# Editing a minibinder against a DUF3805 domain-containing protein

The binder covered a surface of β-strands and adjoining loops on its target, a DUF3805 domain-containing protein from Bacteroidota. This surface offered a row of aspartates, two tryptophans and an arginine, which the 77-residue minibinder met mainly with its N-terminal loop and third helix. All structures and binding effects described here were computed, not measured.

Target sequence: MKYLLITFFLLLRIGDGTKDYTSVTGLYQIQIPDTWFVEVTGKWGEQYLKKGEYKGDFDIDIRSFLKEADAKASYYELLPTFKNATLTRLNEVEVIICSGIFEEEQEYNWVFYFGKYEIWCQYKFDPKTLDEAELAEVTKSMESMTFFNIE

Starting binder: MLKYNSFPLTPAEERYVQRLEAASGLDDDDLPPEEEERLVLAQIRELDEELDRNPTREVFAAYQYFYRRLREVRRRL

Each round edited the parent, meaning the best binder design up to that point.

## Round 1: Position 72

Aspartate in place of Glu72 improved predicted binding. The glutamate, on helix 3, had sat near the target's Asp57, whereas the shorter aspartate made no lasting contact. Separating two negative charges probably eased a repulsion, and the edit was kept.

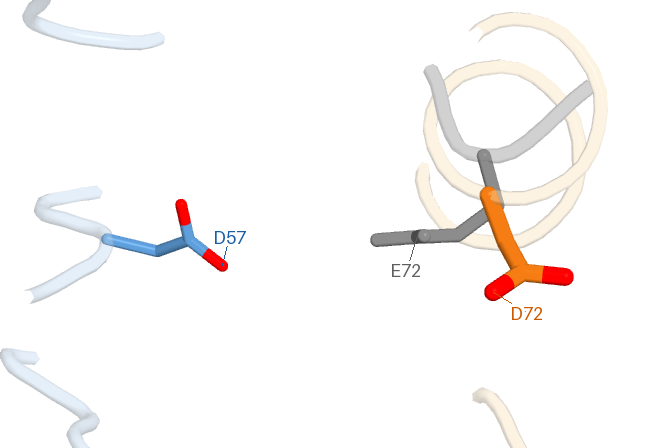
Aspartate (new, orange) in place of Glu72 (old, gray), with the target's Asp57 (blue). Here and below, any dashes link polar atoms that lie close in one sampled model; only those that persist from model to model count as bonds in the text.

## Round 2: Position 6

With leucine in place of Ser6, predicted binding was greatly reduced. This loop serine had hydrogen-bonded to the target's Asp61. Leucine lay against target residues Asp61, Trp120 and Gln122, but could not make that bond. Covering a carboxylate while removing its partner may have been costly in this parent, which stayed as it was.

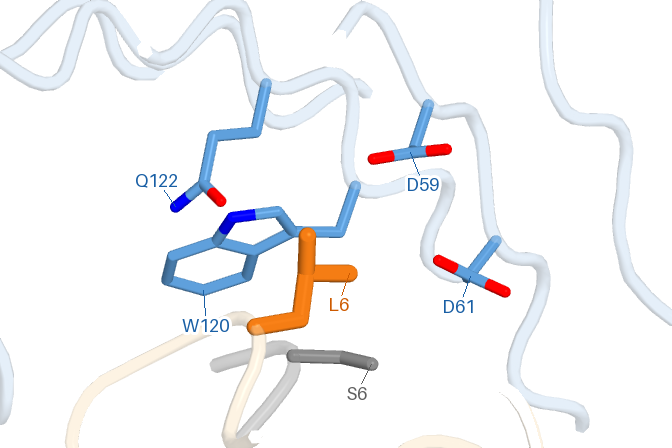
Leucine in place of Ser6, with target residues Asp59, Asp61, Trp120 and Gln122.

## Round 3: Position 74

Glutamate in place of Arg74 sharply reduced predicted binding and was discarded. The helix 3 arginine had only grazed the target's Glu39, yet reversing its charge shifted the binder, perhaps through repulsion from the acidic surface. The binder's Arg71 gained a salt bridge to that glutamate, but its Tyr67 and Arg68 lost hydrogen bonds to the target's Gly42 and Gln122.

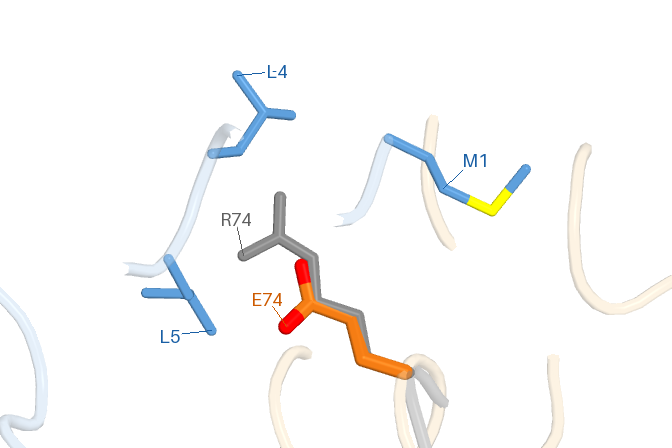
Glutamate in place of Arg74, with the old binder laid onto the new pose and target residues Met1, Leu4 and Leu5.

## Round 4: Position 68

Predicted binding was much reduced by asparagine in place of Arg68, so the parent stood. From helix 3, the arginine had formed salt bridges with the target's Asp59 and Asp61 and a hydrogen bond with its Gln122. The variant could not be placed reliably, plausibly because a short, neutral amide could not engage both acids.

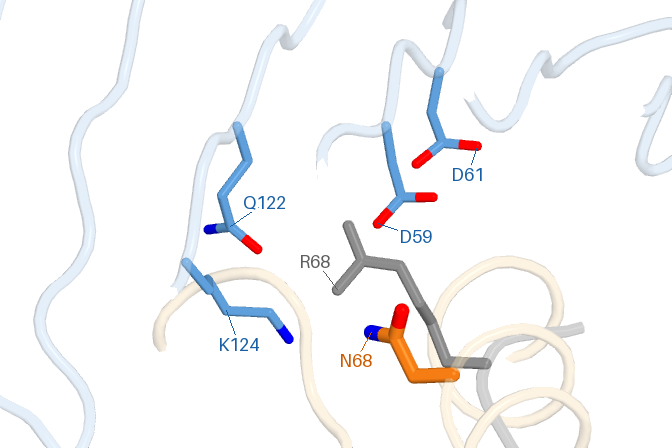
Asparagine in place of Arg68, with target residues Asp59, Asp61, Gln122 and Lys124.

## Round 5: Positions 7, 57 and 60

Leucine in place of Phe7, isoleucine in place of Arg57 and histidine in place of Phe60 together reduced predicted binding greatly. In the loop, Leu7 still reached the target's Trp120 but not its Arg63. On helix 3, Ile57 gave up a salt bridge to the target's Glu118, and His60 lost touch with its Ser64. Any of these losses could have mattered, and no edit was kept.

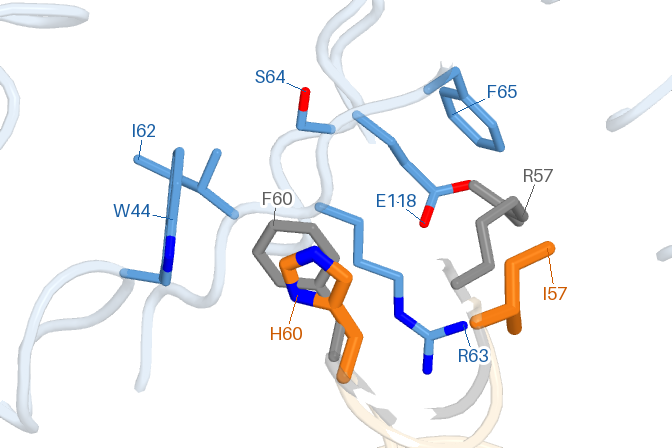
Histidine in place of Phe60 and isoleucine in place of Arg57, with target residues Trp44, Arg63, Ser64, Phe65 and Glu118.

## Round 6: Positions 61, 68 and 75

Helix 3 received methionine in place of Ala61, asparagine in place of Arg68 and serine in place of Arg75. Predicted binding was heavily reduced, and the set was dropped. No dependable arrangement emerged. The alanine had hardly met the target, but the arginines had paired with its Asp57, Asp59 and Asp61, and the edit at 68 had already been damaging alone.

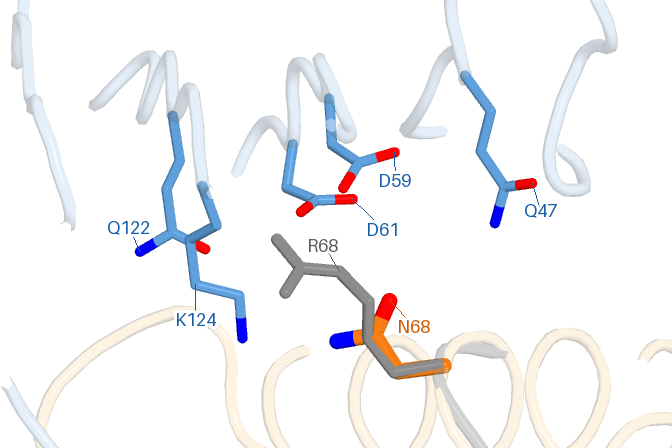
Asparagine in place of Arg68, laid onto the earlier pose, with target residues Gln47, Asp59, Asp61 and Gln122.

## Round 7: Positions 6, 7 and 67

Leucine in place of Ser6, tyrosine in place of Phe7 and tryptophan in place of Tyr67 greatly improved predicted binding, and all were carried forward. Leu6 made the same contacts as in round 2, and Tyr7 kept a ring against the target's Arg63 and Trp120. On helix 3, Trp67 covered the target's Thr41 and Gly42, though without tyrosine's hydrogen bond to the Gly42 backbone.

A broad indole may suit the flat surface that a glycine exposes. Still, no single edit could be credited, and the contacts did not explain why leucine, harmful alone, was acceptable in this company.

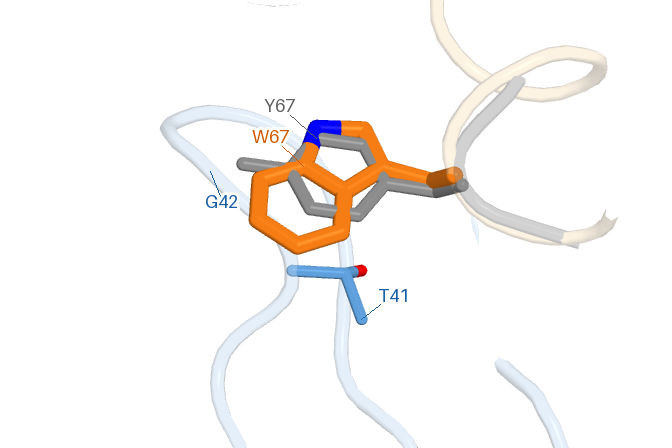
Tryptophan in place of Tyr67, with target residues Thr41 and Gly42.

## Round 8: Positions 52, 57 and 64

With asparagine in place of Asp52, lysine in place of Arg57 and glutamate in place of Gln64, predicted binding was strongly reduced. In the parent, which was retained, Asp52 on helix 2 had paired with the target's Lys43, and Arg57 with its Glu118. The variant's placement was uncertain, but Glu64 may have brought an unwelcome negative charge beside the target's Asp61.

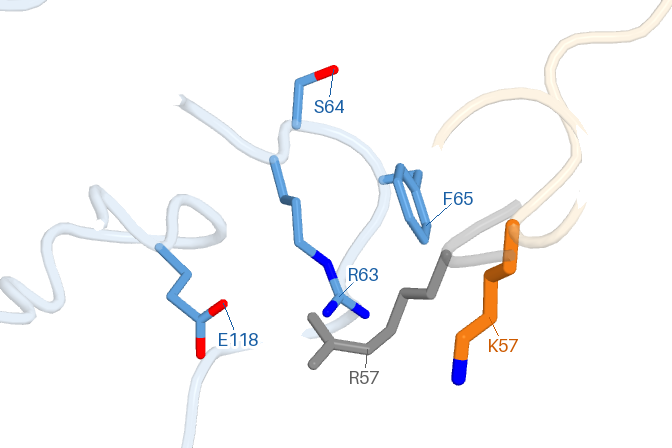
Lysine in place of Arg57, with target residues Arg63, Ser64, Phe65 and Glu118.

## Round 9: Positions 6, 60 and 63

Proline in place of Leu6, arginine in place of Phe60 and proline in place of Tyr63 severely reduced predicted binding and were rejected. No convincing complex formed in the model. The binder's Phe60 and Tyr63 had both rested on the target's Trp44, and both rings were now gone. Proline, lacking a backbone NH, could also have distorted helix 3 and disturbed the loop's backbone bond to the target's Gln122.

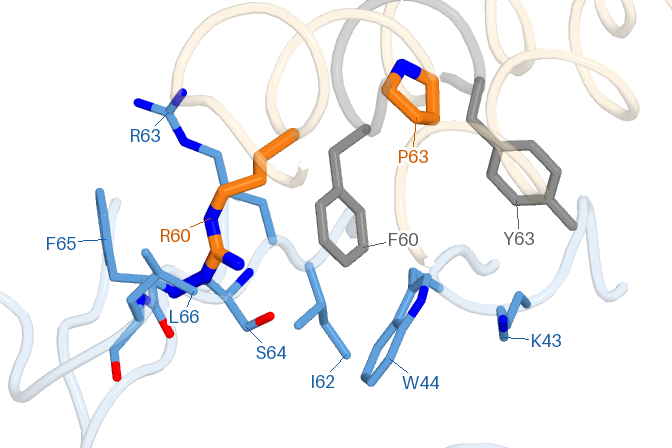
Arginine in place of Phe60 and proline in place of Tyr63, with target residues Lys43, Trp44, Arg63 and Ser64.

## Round 10: Positions 7, 48 and 63

This round put tryptophan in place of Tyr7, asparagine in place of Asp48 and leucine in place of Tyr63. Predicted binding was greatly reduced, with the binder's position unresolved, and the parent stayed. Tryptophan may have been too bulky beside the target's Arg63 and Trp120. The other edits removed a helix 2 charge that had paired with the target's Lys43 and a ring that had lain on its Trp44.

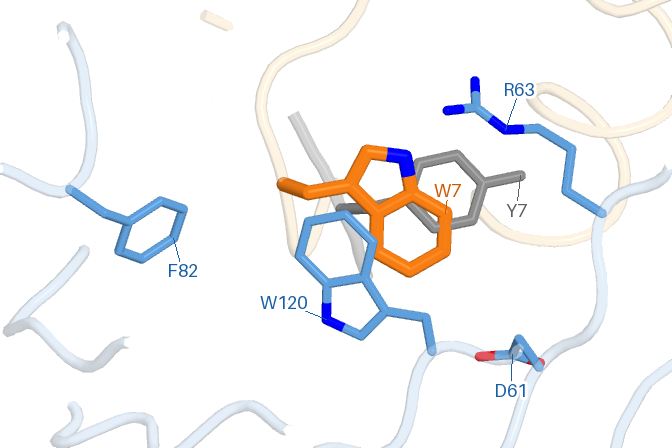
Tryptophan in place of Tyr7, with target residues Asp61, Arg63, Phe82 and Trp120.

## Round 11: Position 68

Histidine in place of Arg68 left predicted binding essentially unchanged and was not adopted. Salt bridges to the target's Asp59 and Asp61 gave way to packing against both and a hydrogen bond to Asp61. The binder's Asp48 and Asp52 also lost their salt bridges to the target's Lys43. Arginine thus seemed dispensable here, provided its replacement still engaged the acids.

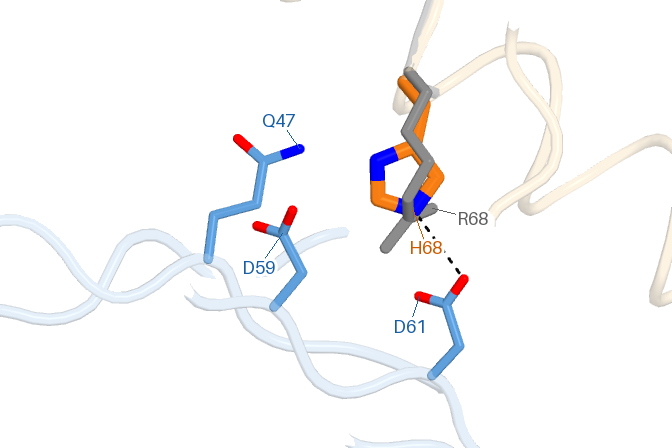
Histidine in place of Arg68, with target residues Gln47, Asp59 and Asp61.

## Round 12: Positions 6, 68 and 71

Phenylalanine in place of Leu6, lysine in place of Arg68 and glutamine in place of Arg71 reduced predicted binding steeply, and none was kept. The modelled complex was too uncertain to read. Neutral glutamine could not reproduce Arg71's salt bridges to the target's Asp57 and Asp59, and phenylalanine may have crowded the space beside its Trp120.

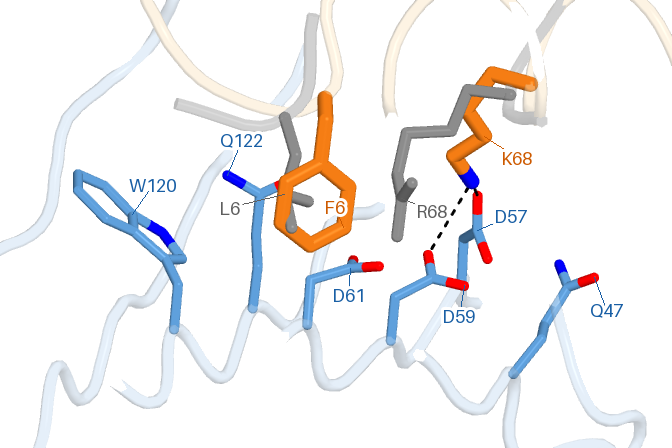
Phenylalanine in place of Leu6 and lysine in place of Arg68, with target residues Asp57, Asp59, Asp61 and Trp120.

## Round 13: Positions 51, 57 and 64

Glutamine in place of Leu51, lysine in place of Arg57 and leucine in place of Gln64 left predicted binding much reduced. The variant had no reliable placement and was set aside. The binder's Leu51, on helix 2, and Gln64 had only brushed the target, whereas Arg57 had lain against its Arg63 and Phe65. Lysine lacks arginine's flat guanidinium group, which might have mattered here and in round 8, although both rounds also changed Gln64.

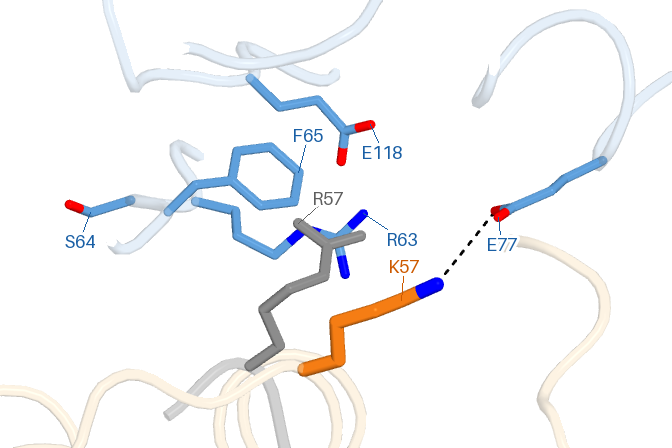
Lysine in place of Arg57, with target residues Arg63, Phe65, Glu77 and Glu118.

## Round 14: Positions 6, 7 and 19

With serine in place of Leu6, phenylalanine in place of Tyr7 and tyrosine in place of Arg19, predicted binding was reduced, so the parent remained. Serine kept the backbone bond to the target's Gln122 but lost leucine's packing, while Phe7 touched the same residues as tyrosine had. This suggested that the loop edits of round 7 were useful alongside Trp67, although position 19, on helix 1 and out of contact, could have contributed indirectly.

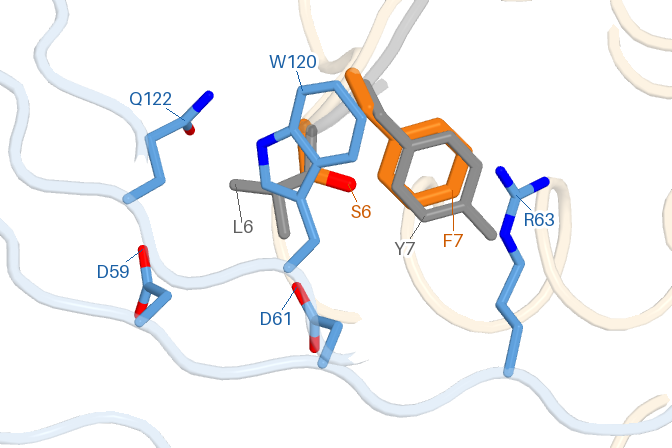
Serine in place of Leu6 and phenylalanine in place of Tyr7, with target residues Asp61, Arg63, Trp120 and Gln122.

## Round 15: Positions 7, 58 and 67

Phenylalanine in place of Tyr7, leucine in place of Glu58 and arginine in place of Trp67 reduced predicted binding and went no further. Position 58 stayed clear of the target. Arg67 gained hydrogen bonds and a salt bridge to the target's Asp61, but the binder shifted: its Leu6 lost the backbone bond to the target's Gln122, and its Glu13 the salt bridge to the target's Arg63. The new polar contacts apparently did not repay those losses.

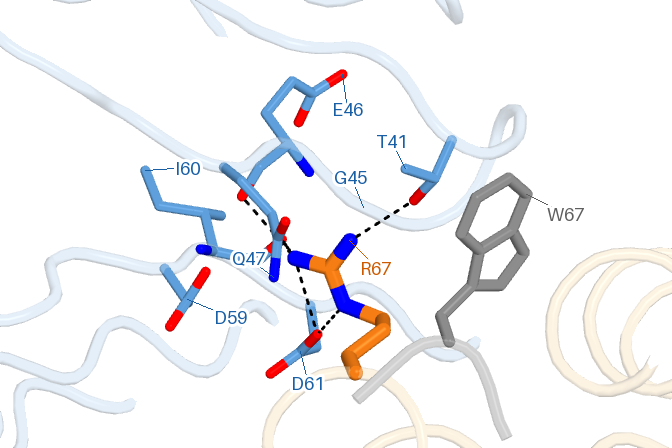
Arginine in place of Trp67, with target residues Thr41, Glu46, Gln47, Ile60 and Asp61.

## Round 16: Positions 2, 18 and 68

Asparagine in place of Leu2, alanine in place of Gln18 and histidine in place of Arg68 improved predicted binding, giving a new parent. His68 again hydrogen-bonded to the target's Asp61, while the binder's Leu6 and Arg57 gained backbone hydrogen bonds to the target's Trp120 and Arg63.

Since histidine alone had made little difference, the other edits probably contributed, though neither held a contact with the target. Alanine may have steadied helix 1, and asparagine may have altered how the loop lay.

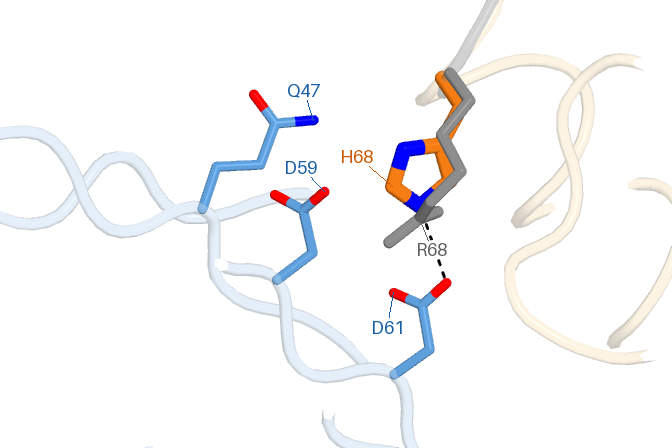
Histidine in place of Arg68, beside the target's Gln47, Asp59 and Asp61.

## Round 17: Position 1

With isoleucine in place of Met1, predicted binding was about the same, and methionine was retained. Both side chains touched the target's Phe102, with isoleucine exchanging its Phe82 for its Thr81. This patch seemed to accept either hydrophobic shape.

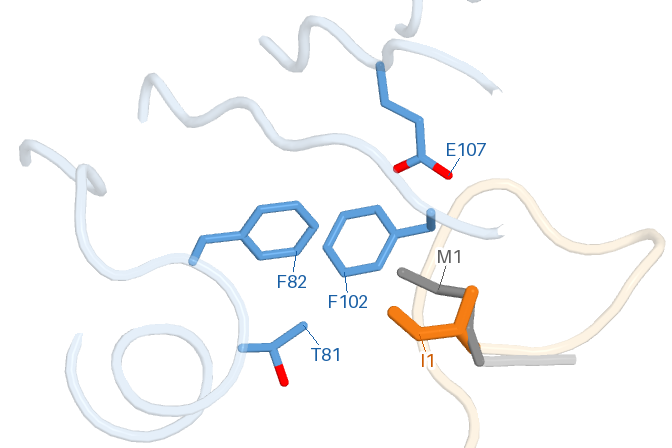
Isoleucine in place of Met1, with target residues Thr81, Phe82, Phe102 and Glu107.

## The resulting design

The best design came from round 16, with predicted binding greatly improved over the start. It carried Asn2, Leu6, Tyr7, Ala18, Trp67, His68 and Asp72.

Final binder: MNKYNLYPLTPAEERYVARLEAASGLDDDDLPPEEEERLVLAQIRELDEELDRNPTREVFAAYQYFWHRLRDVRRRL

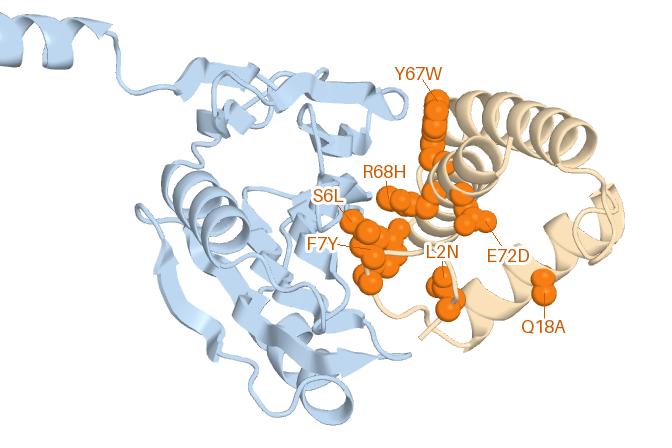
The final complex, with the target pale blue, the binder pale orange and side chains that differ from the start as orange spheres.

## What this target wants from a binder

In the binder's loop, the predictions favored Leu6, Tyr7 and Pro8 gathered around the target's Trp120. On helix 3, they favored aromatic rings at 60 and 63 against the target's Trp44, and tryptophan at 67 over its Thr41 and Gly42. Leu6, Tyr7 and Trp67 are best treated as a set, since leucine alone reduced predicted binding.

The target's aspartate row was best met by arginines at binder positions 71 and 75, with histidine or arginine at 68. The best design also kept Glu13 opposite the target's Arg63, Arg57 opposite its Glu118, and Gln64 bonded to its backbone, though none of these three was tested alone.

The predictions argued against glutamate at binder positions 72 and 74 and asparagine at 68. Less certainly, because the edits came in groups, they disfavored new prolines at the interface, larger rings at 6 and 7, and lysine at 57.